# Binder design against a tRNA synthetase domain

The target is a methionyl/leucyl tRNA synthetase domain-containing protein from Candidatus Levybacteria bacterium CG10_big_fil_rev_8_21_14_0_10_36_7.

Target sequence: MIDGQKMSKSLGNVISPQQLIDLFGVDGARYLIARSFPSENDSDVGIERFKEKYNADLANNLGNLLSRVCKLGEGLTVEEEKFEIEKKYIELIDNLKFDEAIGWVFENYVDKSNNRLNEVAPWKLEADDAKRIEVLTECAQNLKRAAIYLQAVMPGTSENILKQLDGKIRALAGGLFPRI

Starting minibinder: SSRVERAFARALRRRSIRLAAAIIVASIFFDDDEAKEYVREFEGVDPDSPIEVLLEILRDYIRPFLRRRRR

Predicted complex (target, then binder):
Amino acid sequence: MIDGQKMSKSLGNVISPQQLIDLFGVDGARYLIARSFPSENDSDVGIERFKEKYNADLANNLGNLLSRVCKLGEGLTVEEEKFEIEKKYIELIDNLKFDEAIGWVFENYVDKSNNRLNEVAPWKLEADDAKRIEVLTECAQNLKRAAIYLQAVMPGTSENILKQLDGKIRALAGGLFPRI
Amino acid sequence: SSRVERAFARALRRRSIRLAAAIIVASIFFDDDEAKEYVREFEGVDPDSPIEVLLEILRDYIRPFLRRRRR
């Protein structure tokens, strides 16, 4: 008890498993943990760093991309795609580089889709414009690819994305990741 | 589960940040029965070495989702 006083100050930033789930949801908690390894973080599992990461990666990036694609592209056909997980991802996982592996997925499928949306600006185009349809279905396919990669880490999120985009882009009732 | 939470509290009292982190991973990624097994295993090893065991367990959890690894 007395021995823990200095440690409790050092460990006051350590978030418990239940706190993680309560704040970020099960999938959010799993994401944040997987992105923390291998750890180099002196603040470790600090709650403020986790909030920043959750909002940046999940709420404002992945979640926002899905919301924009579903809002603008509702009803558009999404063709079936046979997709194989790339060797690069498998190598990163096999070498225990989980942070880098997930970062690679975001860079190649989520960030690139956001860039494509900004380039084409489909919200400025008519709903039947060929470029609008092309970029929205392209982003939908990229979201499905990202979901396949993220299945082990965020299985509920992966399932929801795949259902939203199976065969066509469907309306999304609410954001997958509320801002915290 | 309360057993995992008590193990987490014990890890903090023992000043083992690495053991605490390993217990967090076990509780978040695995069901209660598996998490209890991993927590028991983690507490039986050197408190400063759980991170390597944790990373291998996480890899082995993820690998079945990679089709080329299912054989």
């Amino acid at each position: 008890m007395i021995d823990g006083q200095k440690m409790s100050k050092s460990l006051g930033n350590v978030i418990s498993p239940q706190q993680l789930i309560d704040l970020f949801g099960v999938d959010g908690a799993r994401y944040l943990i997987a992105r923390s390894f291998p750890s180099e973080n002196d603040s470790d599992v600090g709650i403020e760093r986790f909030k920043e990461k959750y909002n940046a990666d999940l709420a404002n990036n992945l979640g926002n991309l899905l919301s924009r694609v579903c809002k603008l592209g509702e009803g558009l056909t999404v063709e079936e795609e046979k997709f194989e997980i790339e060797k690069k991802y498998i190598e990163l996982i096999d070498n225990l580089k989980f942070d880098e592996a997930i970062g690679w997925v975001f860079e190649n499928y989520v960030d690139k889709s956001n860039n494509r949306l900004n380039e084409v600006a489909p919200w400025k185009l008519e709903a039947d414009d060929a470029k609008r349809i092309e970029v929205l279905t392209e982003c939908a396919q990229n979201l499905k690819r990202a979901a396949i990669y993220l299945q082990a880490v965020m299985p509920g999120t992966s399932e929801n994305i795949l259902k939203q985009l199976d065969g066509k882009i469907r309306a999304l009732a609410g954001g997958l990741f509320p801002r915290i | 589960s309360s057993r995992v939470e008590r193990a987490f509290a014990r890890a903090l009292r023992r000043r083992s940040i690495r053991l605490a982190a390993a217990i967090i991973v076990a509780s978040i990624f695995f069901d209660d029965d598996e998490a209890k097994e991993y927590v028991r295993e983690f507490e039986g090893v050197d408190p400063d070495s759980p991170i390597e065991v944790l990373l291998e367990i996480l890899r082995d959890y993820i690998r079945p989702f990679l089709r080329r690894r299912r054989r």

All structures and outcomes here are model predictions, not experimental measurements.

## Variant 1: L58F

L58, in the binder's fourth helix, rests against target F98. Phenylalanine brings a large predicted loss, with no reliable binding pose. The rigid ring may be too bulky for the space leucine fills.

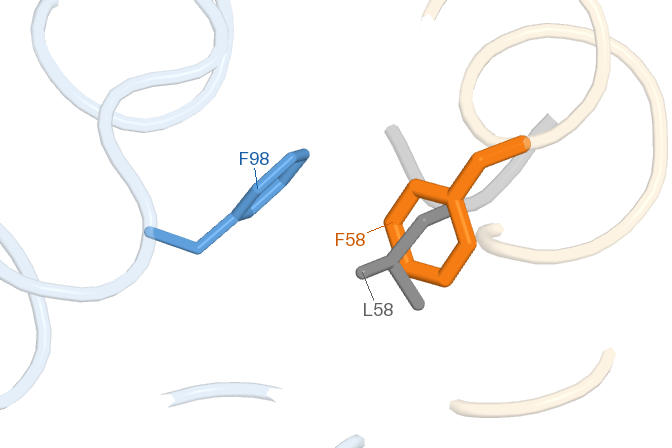
L58F beside target F98, with the old side chain in gray, the new one in orange and target residues in blue. Only one of the repeated predictions is pictured each time, with dashes for its possible hydrogen bonds; the description keeps to bonds found in a majority of the models.

## Variant 2: R68F

Binder R68 lies in the C-terminal tail and makes no lasting contact with the target. The prediction is essentially unchanged, so the starting design remains the incumbent, the best so far. The new ring touches target E84, but a charged loop residue probably offers it little burial.

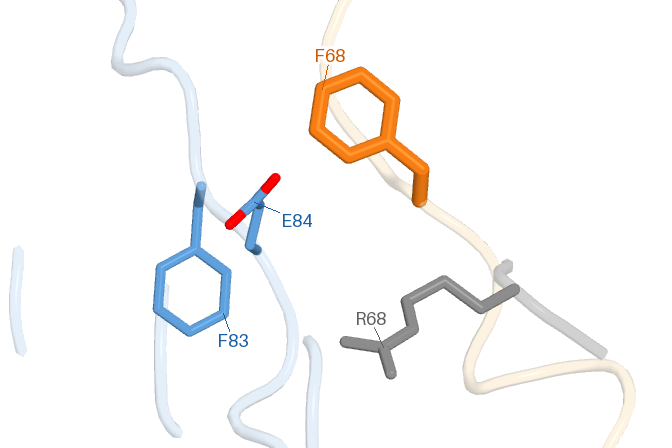
R68F with target F83 and E84.

## Variant 3: F29W

F29, in the binder's second helix, packs against target R30 and I33. Tryptophan gives neither a predicted gain nor a loss and is not adopted. It adds target A34 and V153 and a backbone hydrogen bond with R30. Elsewhere, binder I17 reaches target M7 while binder I24 loses target I33, so the shifts may cancel.

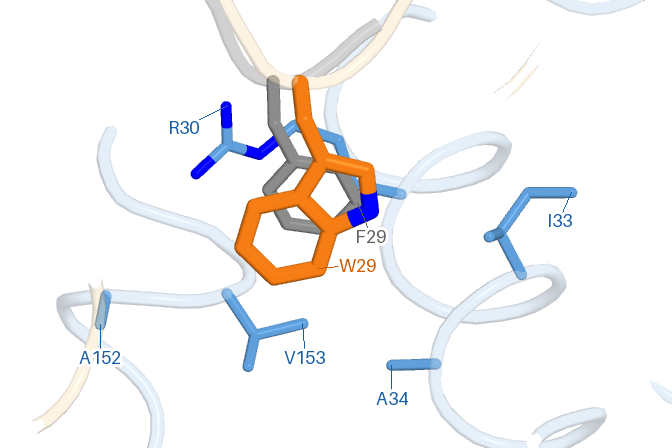
F29W among target R30, I33, A34 and V153.

## Variant 4: R59L

Binder R59, on the fourth helix, lies across target I93, D94, L96 and F98. The predicted loss is large, and the model cannot place the binder with confidence. Arginine likely suits this mixed surface by offering a long hydrocarbon stem and a positive tip near D94, whereas leucine is shorter and uncharged.

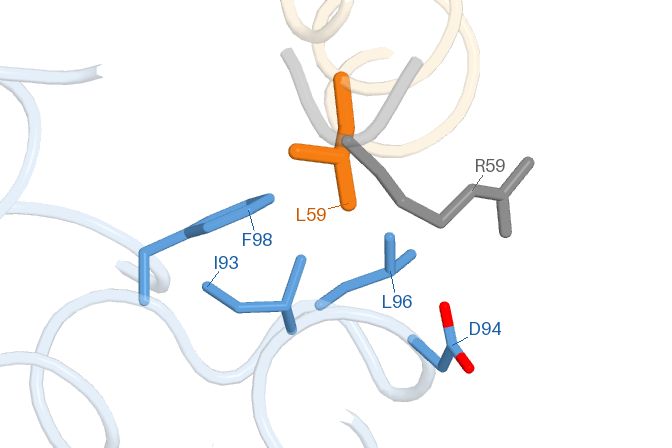
R59L with target I93, D94, L96 and F98.

## Variant 5: I28T

In the second helix, binder I28 touches target P17, I21, A29 and R30, and makes a backbone hydrogen bond with R30. Threonine comes out level with the incumbent, which stays. The hydrogen bond survives but the packing disappears, while binder E5 gains a hydrogen bond to the backbone of target Q18. That bond may offset the lost nonpolar contact.

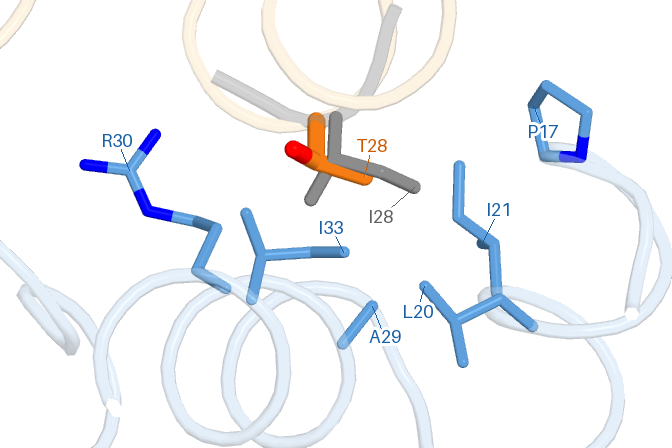
I28T among target P17, I21, A29 and R30.

## Variant 6: F65V

Binder F65, late in the fourth helix, covers target Q151 and A152. The result is a predicted loss. Valine touches the same residues, but neighboring binder L66 loses target I90. A smaller side chain presumably buries less surface and loosens this end of the helix.

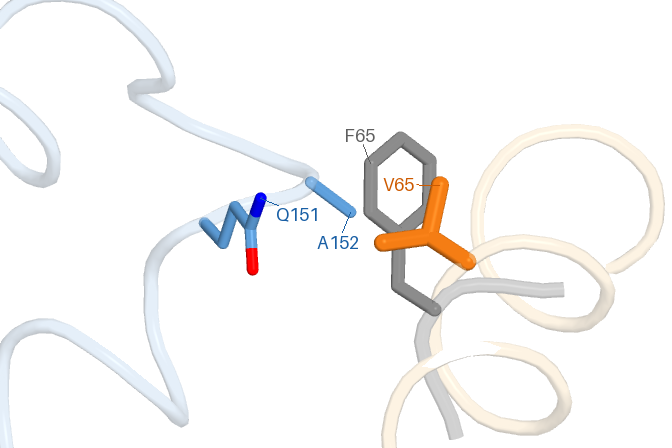
F65V with target Q151 and A152.

## Variant 7: I62D

Binder I62 sits on the fourth helix, against target I93, F98 and A152. Aspartate causes a large predicted loss and leaves no credible pose. The likely cost is stripping water from a charge that finds no partner in this hydrophobic patch.

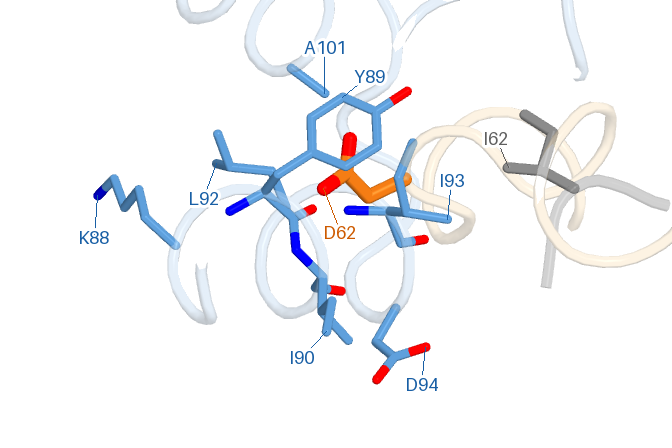
I62D near target Y89, I90, I93 and D94.

## Variant 8: I28V

Binder I28, which contacts target P17, I21, A29 and R30, now loses a single carbon. This yields a predicted gain, and the variant becomes the incumbent. Valine gives up P17 but keeps the other packing and the backbone bond with R30, and binder E5 again bonds to target Q18. Threonine has a similar shape and also allowed the E5 bond, so valine's advantage probably lies in staying nonpolar.

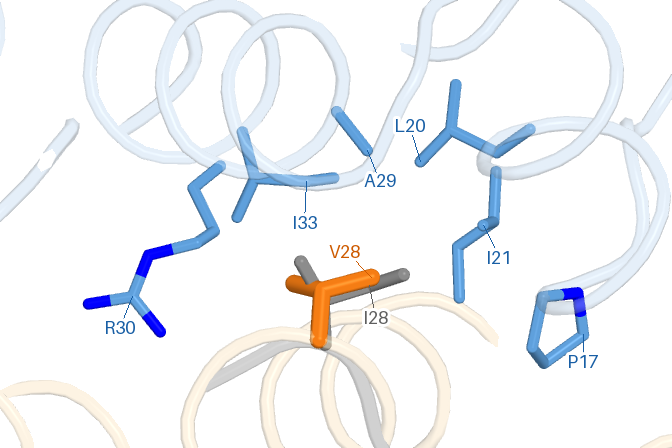
I28V among target P17, I21, A29 and R30.

## Variant 9: R59L

With V28 in place, binder R59 still spans target I93, D94, L96 and F98. A large predicted loss follows once more, without a dependable pose. The change in the second helix apparently does nothing to relieve the need for arginine's reach or charge.

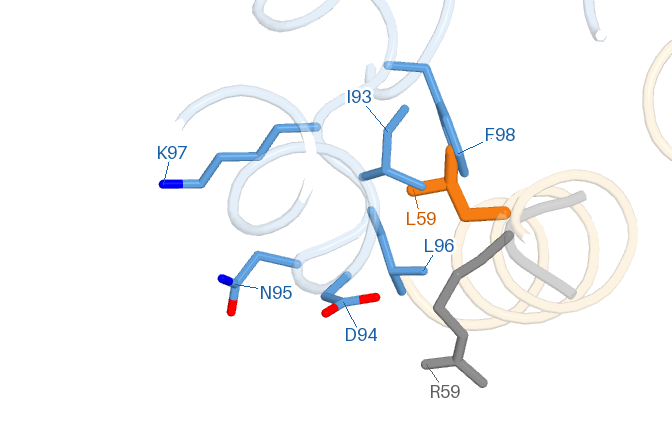
R59L beside target I93, D94, L96 and F98.

## Variant 10: F29I

This change removes the ring that binder F29 sets against target R30 and I33. It produces a large predicted loss, and the docking becomes uncertain. Since tryptophan was tolerated, the site seems to need a broad aromatic face, which can lie along an arginine as branched isoleucine cannot.

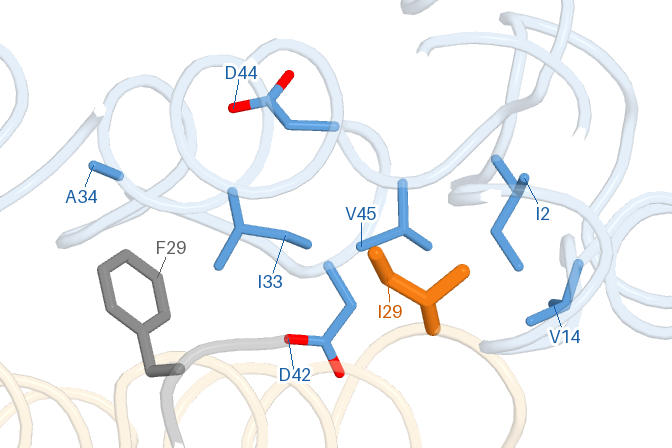
F29I with nearby target residues, including I33 and A34.

## Variant 11: R63N

Binder R63, in the fourth helix, touches target D94 and forms a salt bridge with it. Asparagine incurs a large predicted loss, and no convincing complex emerges. Being short and neutral, it cannot replace the ion pair, which appears to help anchor the helix.

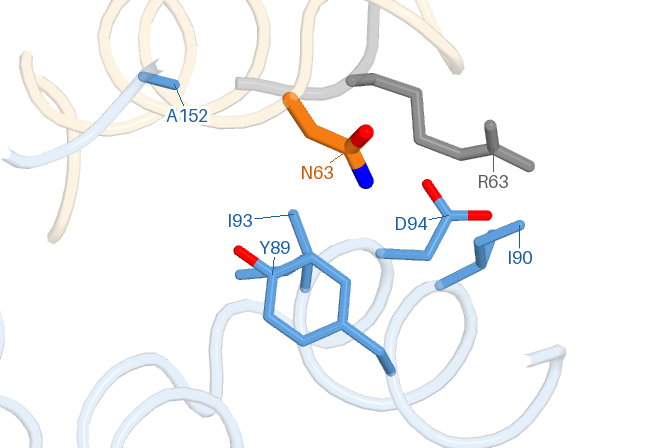
R63N with target I90, I93 and D94.

## Variant 12: F29W

Binder F29, still against target R30 and I33, is now enlarged next to V28. The prediction holds steady, and the incumbent keeps phenylalanine. Tryptophan adds target V153 and a backbone hydrogen bond with R30, but binder V28 loses its own bond with R30 and binder Y61 stops packing there. Contacts seem to be traded with no net benefit.

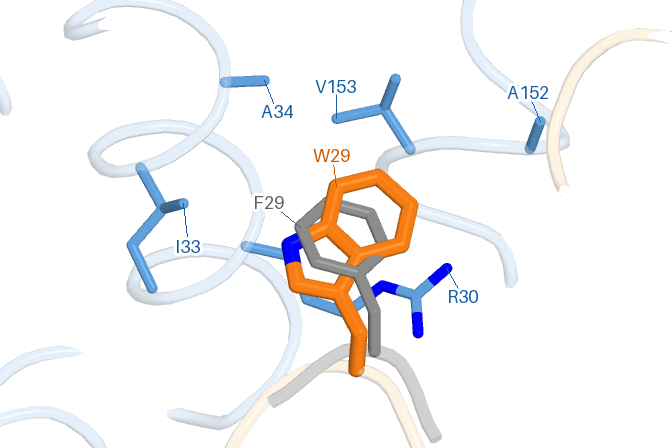
F29W beside target R30, I33 and V153.

## Variant 13: L66D

At the end of the fourth helix, binder L66 nestles among target I85, Y89, I90 and I93. The outcome is a large predicted loss, with no trustworthy pose. As at position 62, a carboxylate is probably too costly to bury among hydrophobic side chains.

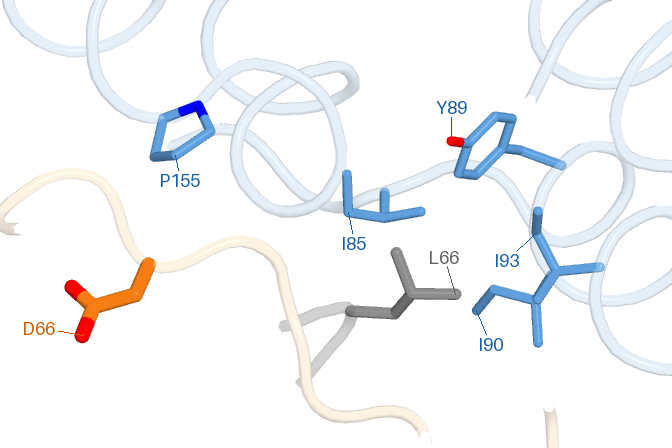
L66D among target I85, Y89, I90 and I93.

## Variant 14: I24M

Binder I24, in the second helix, contacts target P17 and I33. Methionine delivers a predicted gain and joins V28 in the incumbent. It keeps those contacts and extends to target S16. Binder E5 now hydrogen-bonds to S16 and packs against target Q18, although binder Y61 loses its packing on target R30. The longer, flexible side chain may let the binder settle closer to the S16 loop.

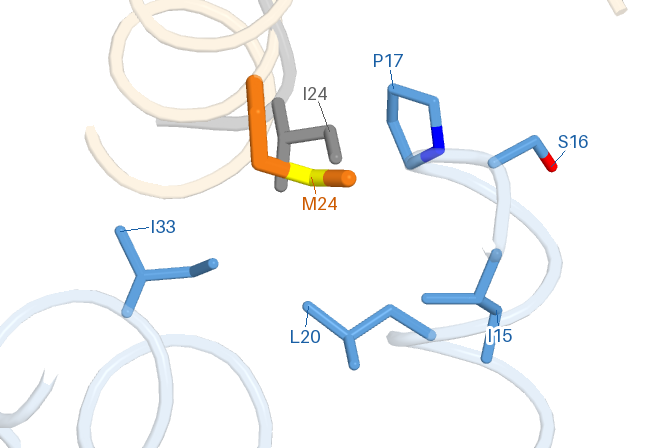
I24M with target S16, P17 and I33.

## Variant 15: R18D

Binder R18, in the second helix, has no persistent partner on the target. Reversing its charge gives a predicted gain, and the change is kept. D18 has no steady contact either, though neighboring binder I17 now touches target M7. The contacts do not clearly explain the result, but easing repulsion in this arginine-rich stretch of the binder is one possibility.

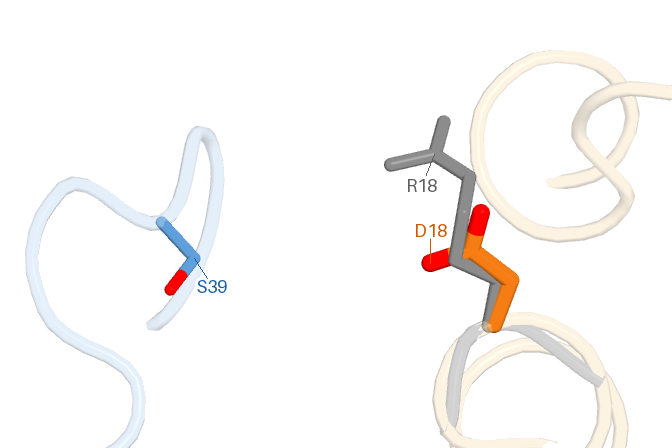
R18D with target S39.

## The best design

The best design carries R18D+I24M+I28V. It shows a large predicted gain over the start, and its interface is modelled with confidence.

Final sequence: SSRVERAFARALRRRSIDLAAAIMVASVFFDDDEAKEYVREFEGVDPDSPIEVLLEILRDYIRPFLRRRRR

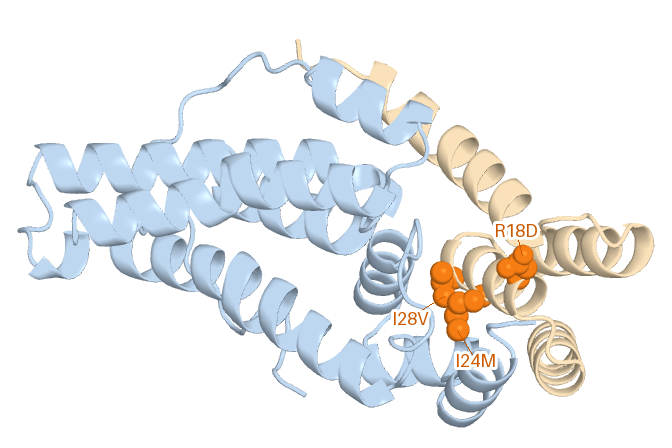
The final complex, with the target in pale blue, the binder in pale orange and the changed side chains as orange spheres.

## What this target wants

On the binder's fourth helix, the predictions favor aliphatic L58, I62 and L66 against the hydrophobic surface around target I90, I93 and F98, with aromatic F65 over target Q151 and A152. Beside them, they favor arginines at binder positions 59 and 63, near target D94.

On the second helix, they favor flexible M24 by target S16 and P17, small nonpolar V28 by target I21, and an aromatic ring at 29 against target R30 and I33. Aspartate is preferred to arginine at binder position 18, for uncertain reasons.

The predictions argue against aspartate at binder positions 62 or 66, extra bulk at 58, losing the rings at 29 or 65, and short neutral replacements for R59 or R63. Added contacts alone, as with F29W and R68F, need not bring a predicted gain.